Client: My target is toluene-4-monooxygenase system protein D from Actinomycetes, possibly just one domain of it.

Target sequence: MKNPVGPILRMGDEVEQVIAAIEDDNPDKEIEVVDRGAYVRVQGEDRVVLTEETLRRYLGSEFEIRSLETMMSSFAGRAITTSGAIVWERISARKAAAAGKGVRA

Starting minibinder, 94 residues: SKSKIEELQKKMEDIVSSLKAIGSEDSAKALGFGLNFLISQFKAGTPKKTLLQYAENDLENAEYYLKDPENKKTEKLLKEFIKVAKELIAELKQ

The predicted pose of the binder on its target:
């Protein structure tokens, strides 16, 4: 996979539901799941989106996007968090570093 | 040893701080996130076998960001982080 981006999740009971939510939010994209035992890399090429709306369908109507950070051990790419979604995207050298404002980790 | 592990973790923290200071925010955030998780697990008494996997994740992530570093300073810091991460992995295998 060229330019893999996405979350790295701690192994836990909710991992399969988060993966399903990612697949739903990226329906035209191949989502690769790499299980390392203690953590799982969930990645797609160039850009992966995960929305609070979709997470709530799998994890409950009260789930908050900021709670995802407690389920992550890290991530690949540039992480951009808004009030209702998190996006991981490929890094362009200078522009990505300059535009990293607003990322929550 | 535990003292050596803590020394190597501190070196990695210093490198993440240097990445932040020079404006390499994407790599600093990702590596900082992974390192903070590893350190918290070490303090919680997590078995070395599991800590090894977390250290391997930190190494893999540093290699990810090294593929397209923003500048020469970022490249140097990422290589240094990788070197220390490999030392930490070796220490955890003992």

How does this design sit?

Consultant: It lays helices 2 and 3 against the target's strands and neighboring loops. All structures and binding outcomes here are computational estimates, and none has been measured.

On helix 2, D26, K29, A30, F33 and F37 cover target R10, E69, M72 through F75, and R78. On helix 3, Q53 and Y54 meet the target loop around A38, while N57, E60 and N61 make polar contacts with target R41. Binder Y64 and Y65 both hydrogen-bond to the backbone of target G77.

Client: Taking that as the template, our best design so far, what does K29->F in helix 2 do?

Consultant: It scores about level with the template, which stays. The phenylalanine rests against target F75, as the lysine does. Binder D26 gains a salt bridge to target R78, while binder A30 loses its backbone hydrogen bond to target S74.

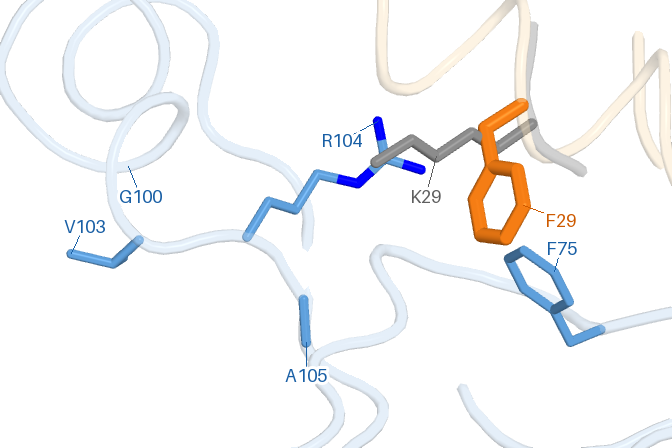
K29->F, with the old side chain in gray, the new one in orange, and target residues including F75 and R104 in blue. Dashes in these pictures mark polar contacts in a single prediction; the text goes by what most predictions agree on, which may be fewer bonds.

Client: What about N57->F + D68->I?

Consultant: That variant scores far below the template and is dropped. In helix 3, N57 lies against target I8 and Y39 and hydrogen-bonds to R41; binder loop residue D68 only grazes target I91. No reliable bound arrangement emerges for the variant. A bulky ring unable to make that hydrogen bond is a plausible cause, but the substitutions aren't separated.

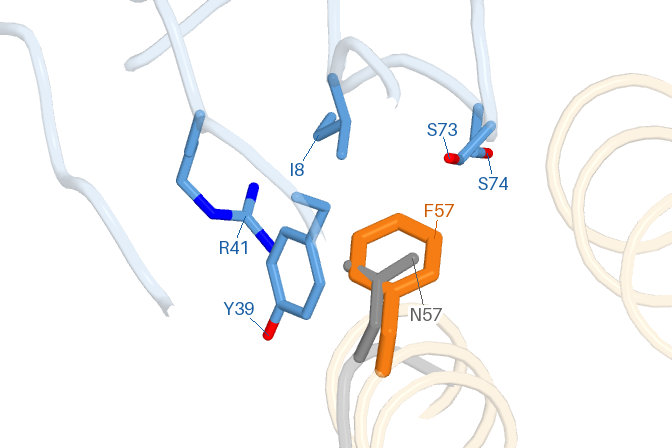
N57->F beside target I8, Y39 and R41.

Client: And A30->W + N57->L?

Consultant: The pair is computed to be strongly unfavorable, so the template stands. Binder A30 normally sits against target S74 and F75, but the variant's placement is too uncertain to assign contacts. Tryptophan may crowd that spot, and leucine lacks the amide that binder N57 offers target R41.

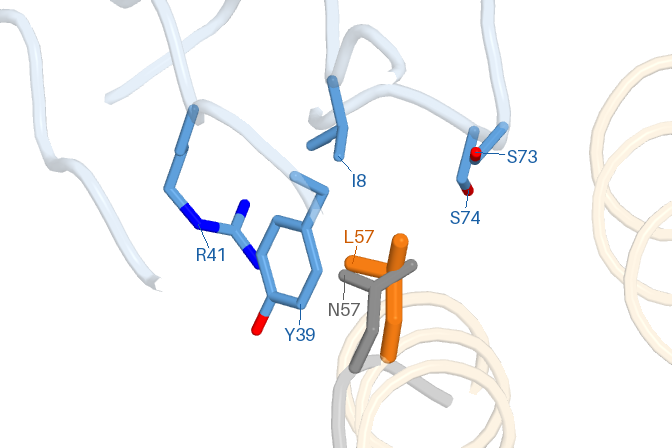
N57->L near target Y39, R41 and S74.

Client: How does E56->Q + D68->T fare?

Consultant: It makes no appreciable difference and isn't kept. Position 56, on helix 3, gives up a faint touch on target Y39, and threonine 68 skims target I91 like the aspartate. Both seem peripheral.

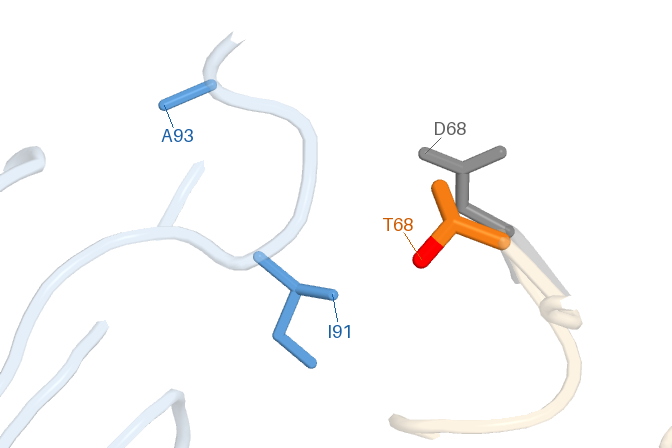
D68->T with target I91 and A93.

Client: What happens with D26->K + E70->L?

Consultant: It scores far below the template and is discarded. Binder D26 originally rests on target R78, and loop residue E70 brushes target A93 and R94. The variant has no dependable docking geometry. Repulsion between lysine and that arginine is a reasonable guess, though the leucine may contribute.

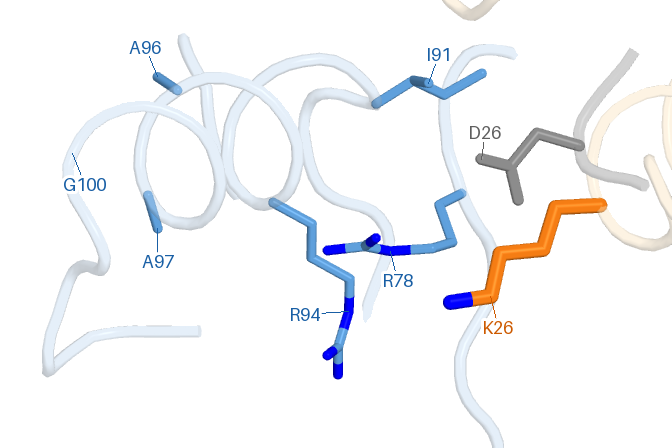
D26->K near target R78, I91 and R94.

Client: What about D26->E + F33->V, both in helix 2?

Consultant: This is computed to be unfavorable, and we keep the template. Glutamate retains contact with target R78 and reaches I91. However, binder F33 spreads across target E69, M72, S73 and S74, whereas valine scarcely reaches the last three. Binder N57 also loses contact with target I8. The smaller side chain probably leaves too much surface uncovered.

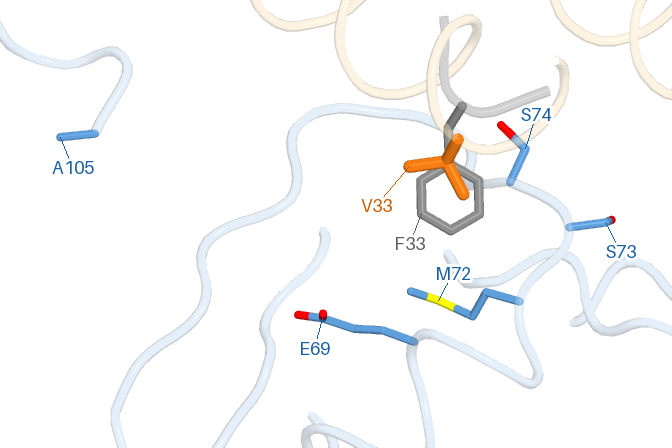
F33->V opposite target E69, M72, S73 and S74.

Client: And F33->Y + N57->H?

Consultant: It scores below the template and is set aside. Of the phenylalanine's partners, tyrosine keeps only target S74. Histidine still lies against target I8 and Y39, but neither it nor binder N61 hydrogen-bonds to target R41. Either the reduced packing or the lost bonds could explain the decline.

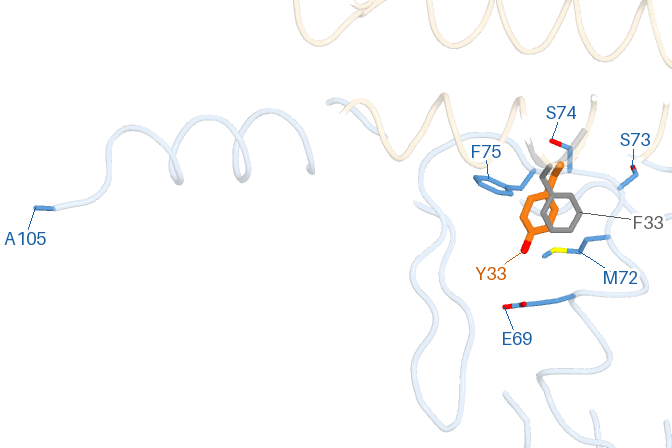
F33->Y alongside target M72, S73 and S74.

Client: What does A30->N do in helix 2?

Consultant: It scores far above the template and replaces it. Alanine touches target F75 and bonds to S74 through its own backbone. Asparagine keeps the F75 contact and instead hydrogen-bonds to the backbone of target F75 and G77, suggesting that a longer side chain makes better use of this strand.

Elsewhere, binder D26 gains a salt bridge to target R78, and binder Q53 and Y54 settle against target Y39. Some helix 3 contacts with target I8 and R41 are lost, but the single substitution comes out well ahead.

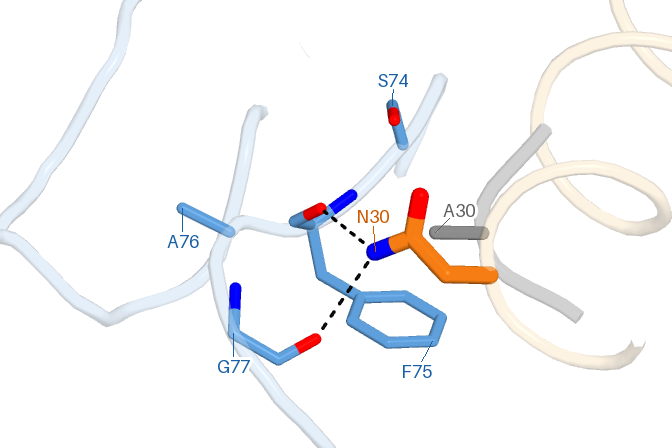
A30->N along target S74, F75, A76 and G77.

Client: With N30 in place, how does S27->V + D68->E do?

Consultant: It is computed to be favorable and becomes the template. In helix 2, serine 27 has no consistent partner, whereas valine meets target I91. Position 68 goes from grazing target S92 and K95 to no lasting contact. Binder D26 also reaches target I91, and binder N57 and N61 recover their contacts with target I8 and R41, respectively. The new hydrophobic pairing may be the reason, though neither substitution appears alone.

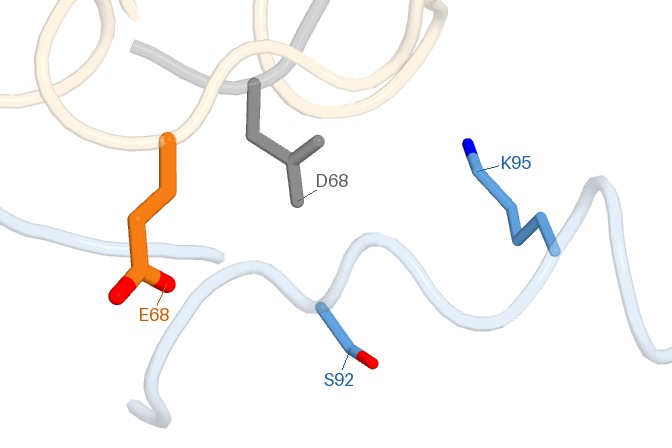
D68->E with target S92 and K95.

Client: What about F37->S + Y65->K?

Consultant: The variant falls far below the template and isn't kept. On helix 2, F37 lies against target R10 and S73; on helix 3, Y65 bonds to the backbone of target G77 and touches I91. With both rings replaced, the binder cannot be placed reliably. At least one probably helps seat it.

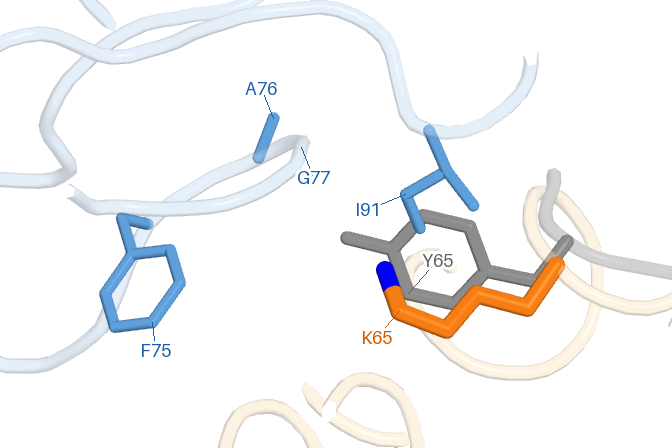
Y65->K near target G77 and I91.

Client: And Y64->W in helix 3?

Consultant: It scores about the same, so the template is unchanged. Here the tyrosine contacts target N3 and P4, with a hydrogen bond to N3. Tryptophan keeps only the P4 contact, which suggests that bond contributes little.

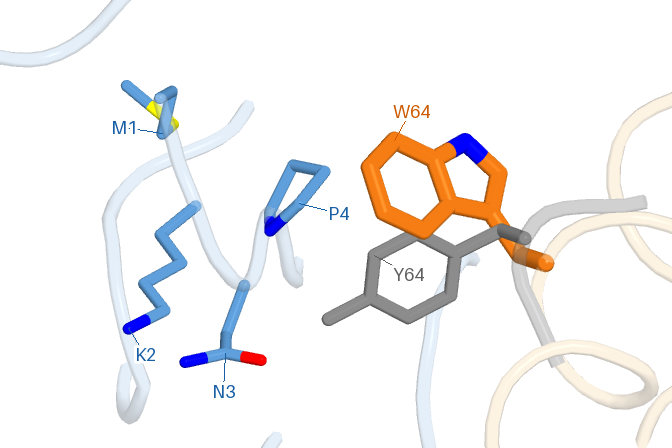
Y64->W beside target N3 and P4.

Client: How does D26->E + N57->D come out?

Consultant: Strongly unfavorable by computation, and it is dropped. In the template, D26 forms a salt bridge with target R78 and touches I91, while binder N57 hydrogen-bonds to target R41 and S74. The variant yields no trustworthy complex. Aspartate might seem suited to a nearby arginine, but it lacks asparagine's hydrogen-bond donor and is costly to bury. The longer side chain at 26 could also matter.

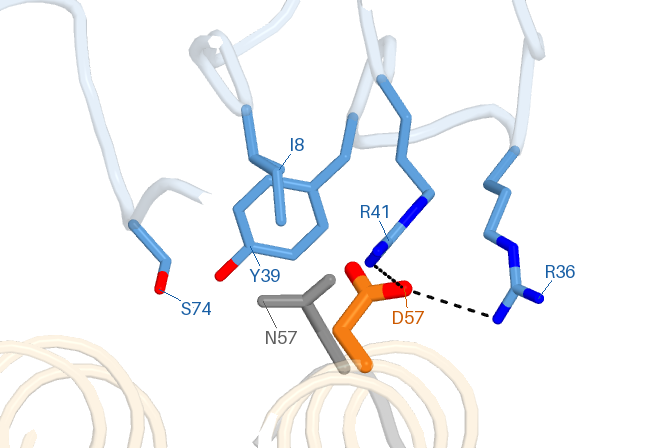
N57->D among target I8, Y39, R41 and S74.

Client: What does Y64->T do?

Consultant: It is essentially neutral and isn't adopted. Threonine gives up the tyrosine's contacts with target N3 and P4 and makes no stable replacements. The ring at 64 therefore appears dispensable in this template.

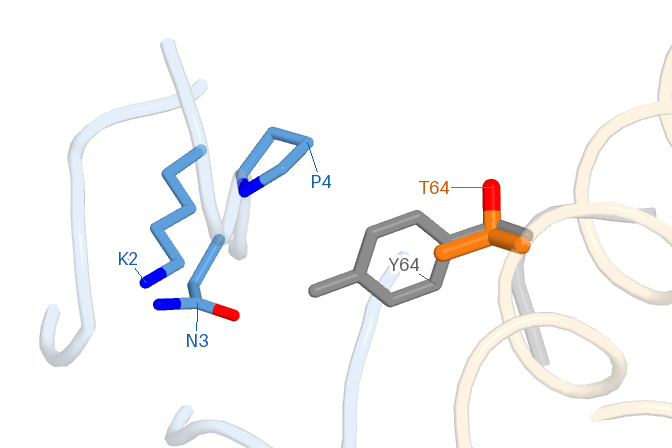
Y64->T with target K2, N3 and P4.

Client: And F33->D + N57->M?

Consultant: That scores far below the template, which stays. Binder F33 covers target M72 through F75, while aspartate only skims S73 and F75. Methionine touches target I8, Y39, S73 and S74 but loses the asparagine's hydrogen bonds. Binder N30 and N61 each lose a bond to the target backbone, and binder V27 leaves target I91. Both helices seem to be less well seated.

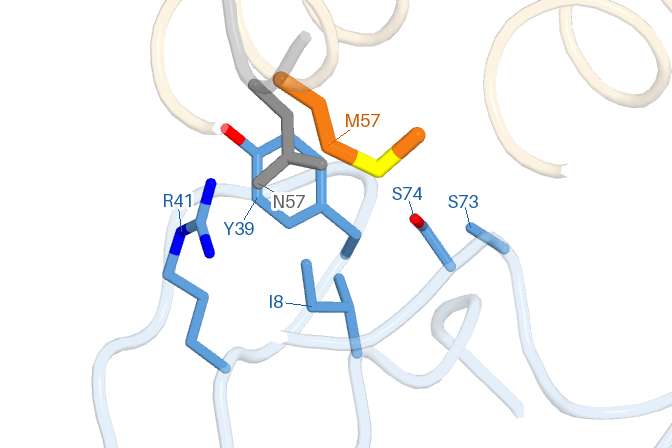
N57->M near target I8, Y39, S73 and S74.

Client: What about V27->T in helix 2?

Consultant: It scores on a par with the template, so valine stays. Threonine is similar in shape but more polar, and only brushes target I91. Close hydrophobic contact there seems optional, which cautions against crediting it with the earlier gain.

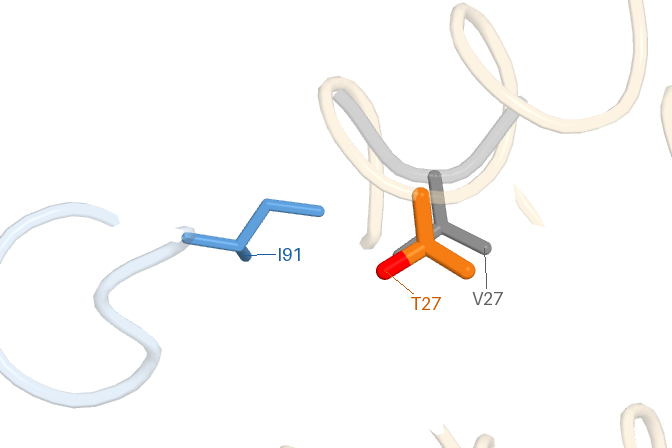
V27->T next to target I91.

Client: How about F33->I + E70->Y?

Consultant: The pair is computed to be very unfavorable and is discarded. Isoleucine reduces the ring's broad coverage to light touches on target S73 and F75. In the loop, tyrosine rests on target I91, which the glutamate only grazes, while binder V27 loses its own contact there. Binder N57 also loses its bond to target S74, although new bonds form elsewhere. Hydrophobicity alone may be insufficient at 33, but the tyrosine could share the blame.

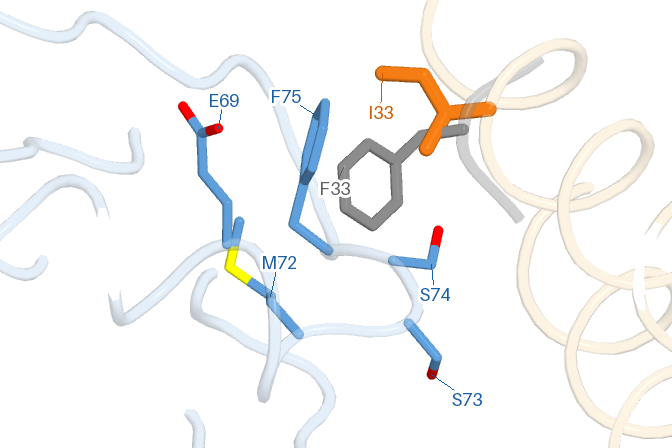
F33->I opposite target M72, S73, S74 and F75.

Client: What happens with N30->M + Y64->E?

Consultant: It scores above the template and takes its place. Methionine trades the asparagine's hydrogen bonds to the target backbone for packing along F75, A76 and G77. Glutamate at 64 keeps contact with target P4 and loses N3. The neutral results at 64 point toward methionine, but a benefit from glutamate isn't excluded. Since both asparagine and methionine do well, reach along this strand may matter more than polarity.

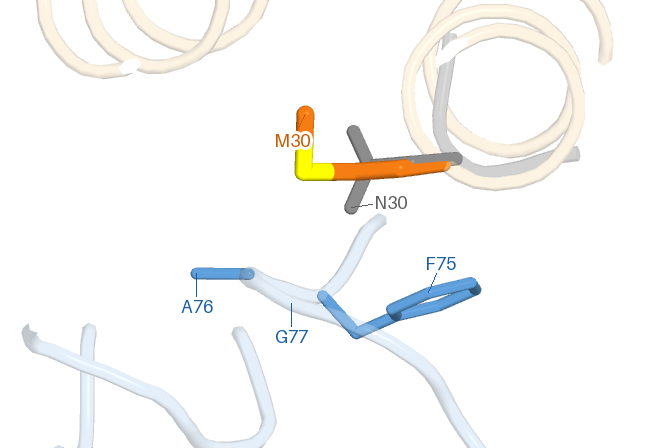
N30->M along target F75, A76 and G77.

Client: And E25->D in helix 2?

Consultant: There is no real change, and the template stays. Glutamate just reaches target R104, and the shorter aspartate has no persistent partner, consistent with a position on the rim.

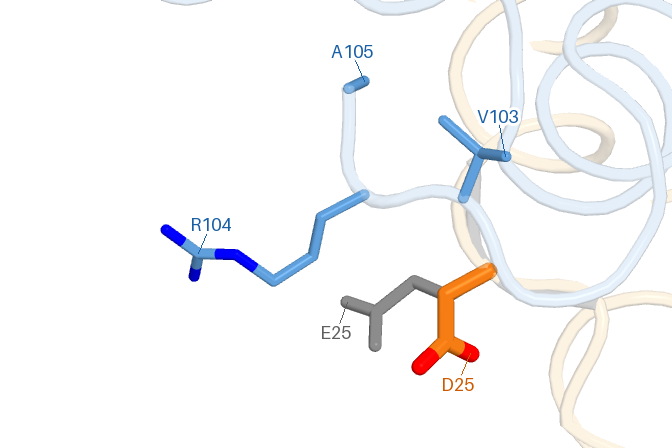
E25->D near target V103, R104 and A105.

Client: Which design is best overall?

Consultant: The one carrying S27->V + A30->M + Y64->E + D68->E. It scores far above the starting design, and its interface is predicted with confidence.

Its sequence is: SKSKIEELQKKMEDIVSSLKAIGSEDVAKMLGFGLNFLISQFKAGTPKKTLLQYAENDLENAEEYLKEPENKKTEKLLKEFIKVAKELIAELKQ

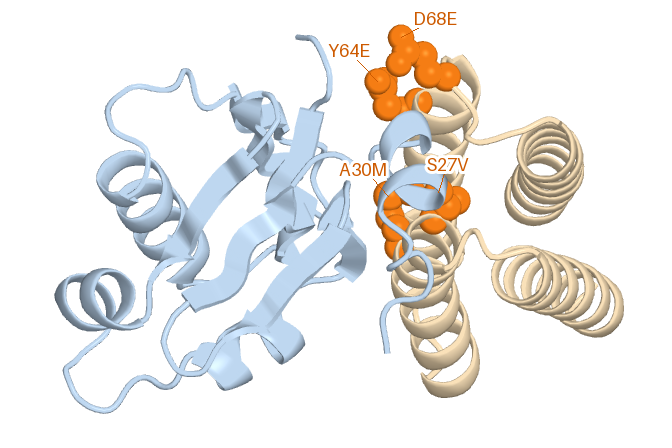
The final complex, with the target in pale blue, the binder in pale orange, and side chains that differ from the start as orange spheres.

Client: So what does this target want from a binder?

Consultant: The predictions favor close coverage of target M72 through R78, next to a polar network around target R41. On helix 2, that means phenylalanine at 33 and a side chain with reach at 30, either methionine or asparagine. They also favor keeping binder F37 against target R10 and S73, and binder D26 opposite target R78. Valine or threonine serves at 27.

On helix 3, they favor the amides of N57 and N61 for hydrogen bonds to target R41 and S74, and acidic E60 for target R36 and R41. Binder Q53 and Y54 hold the target loop around A38, and binder Y65 bonds to the backbone of target G77. Support for 53, 54, 60 and 61 comes from modelled contacts alone. Binder positions 25, 29, 56, 64 and 68 tolerate at least some change.

The predictions discourage replacing binder F33 or N57, even with similar residues, and warn against lysine at 26, tryptophan at 30, or removing the rings at 37 and 65 together. All these warnings come from paired substitutions, so they are firmest for F33 and N57, where every variant that replaces either scores below its template.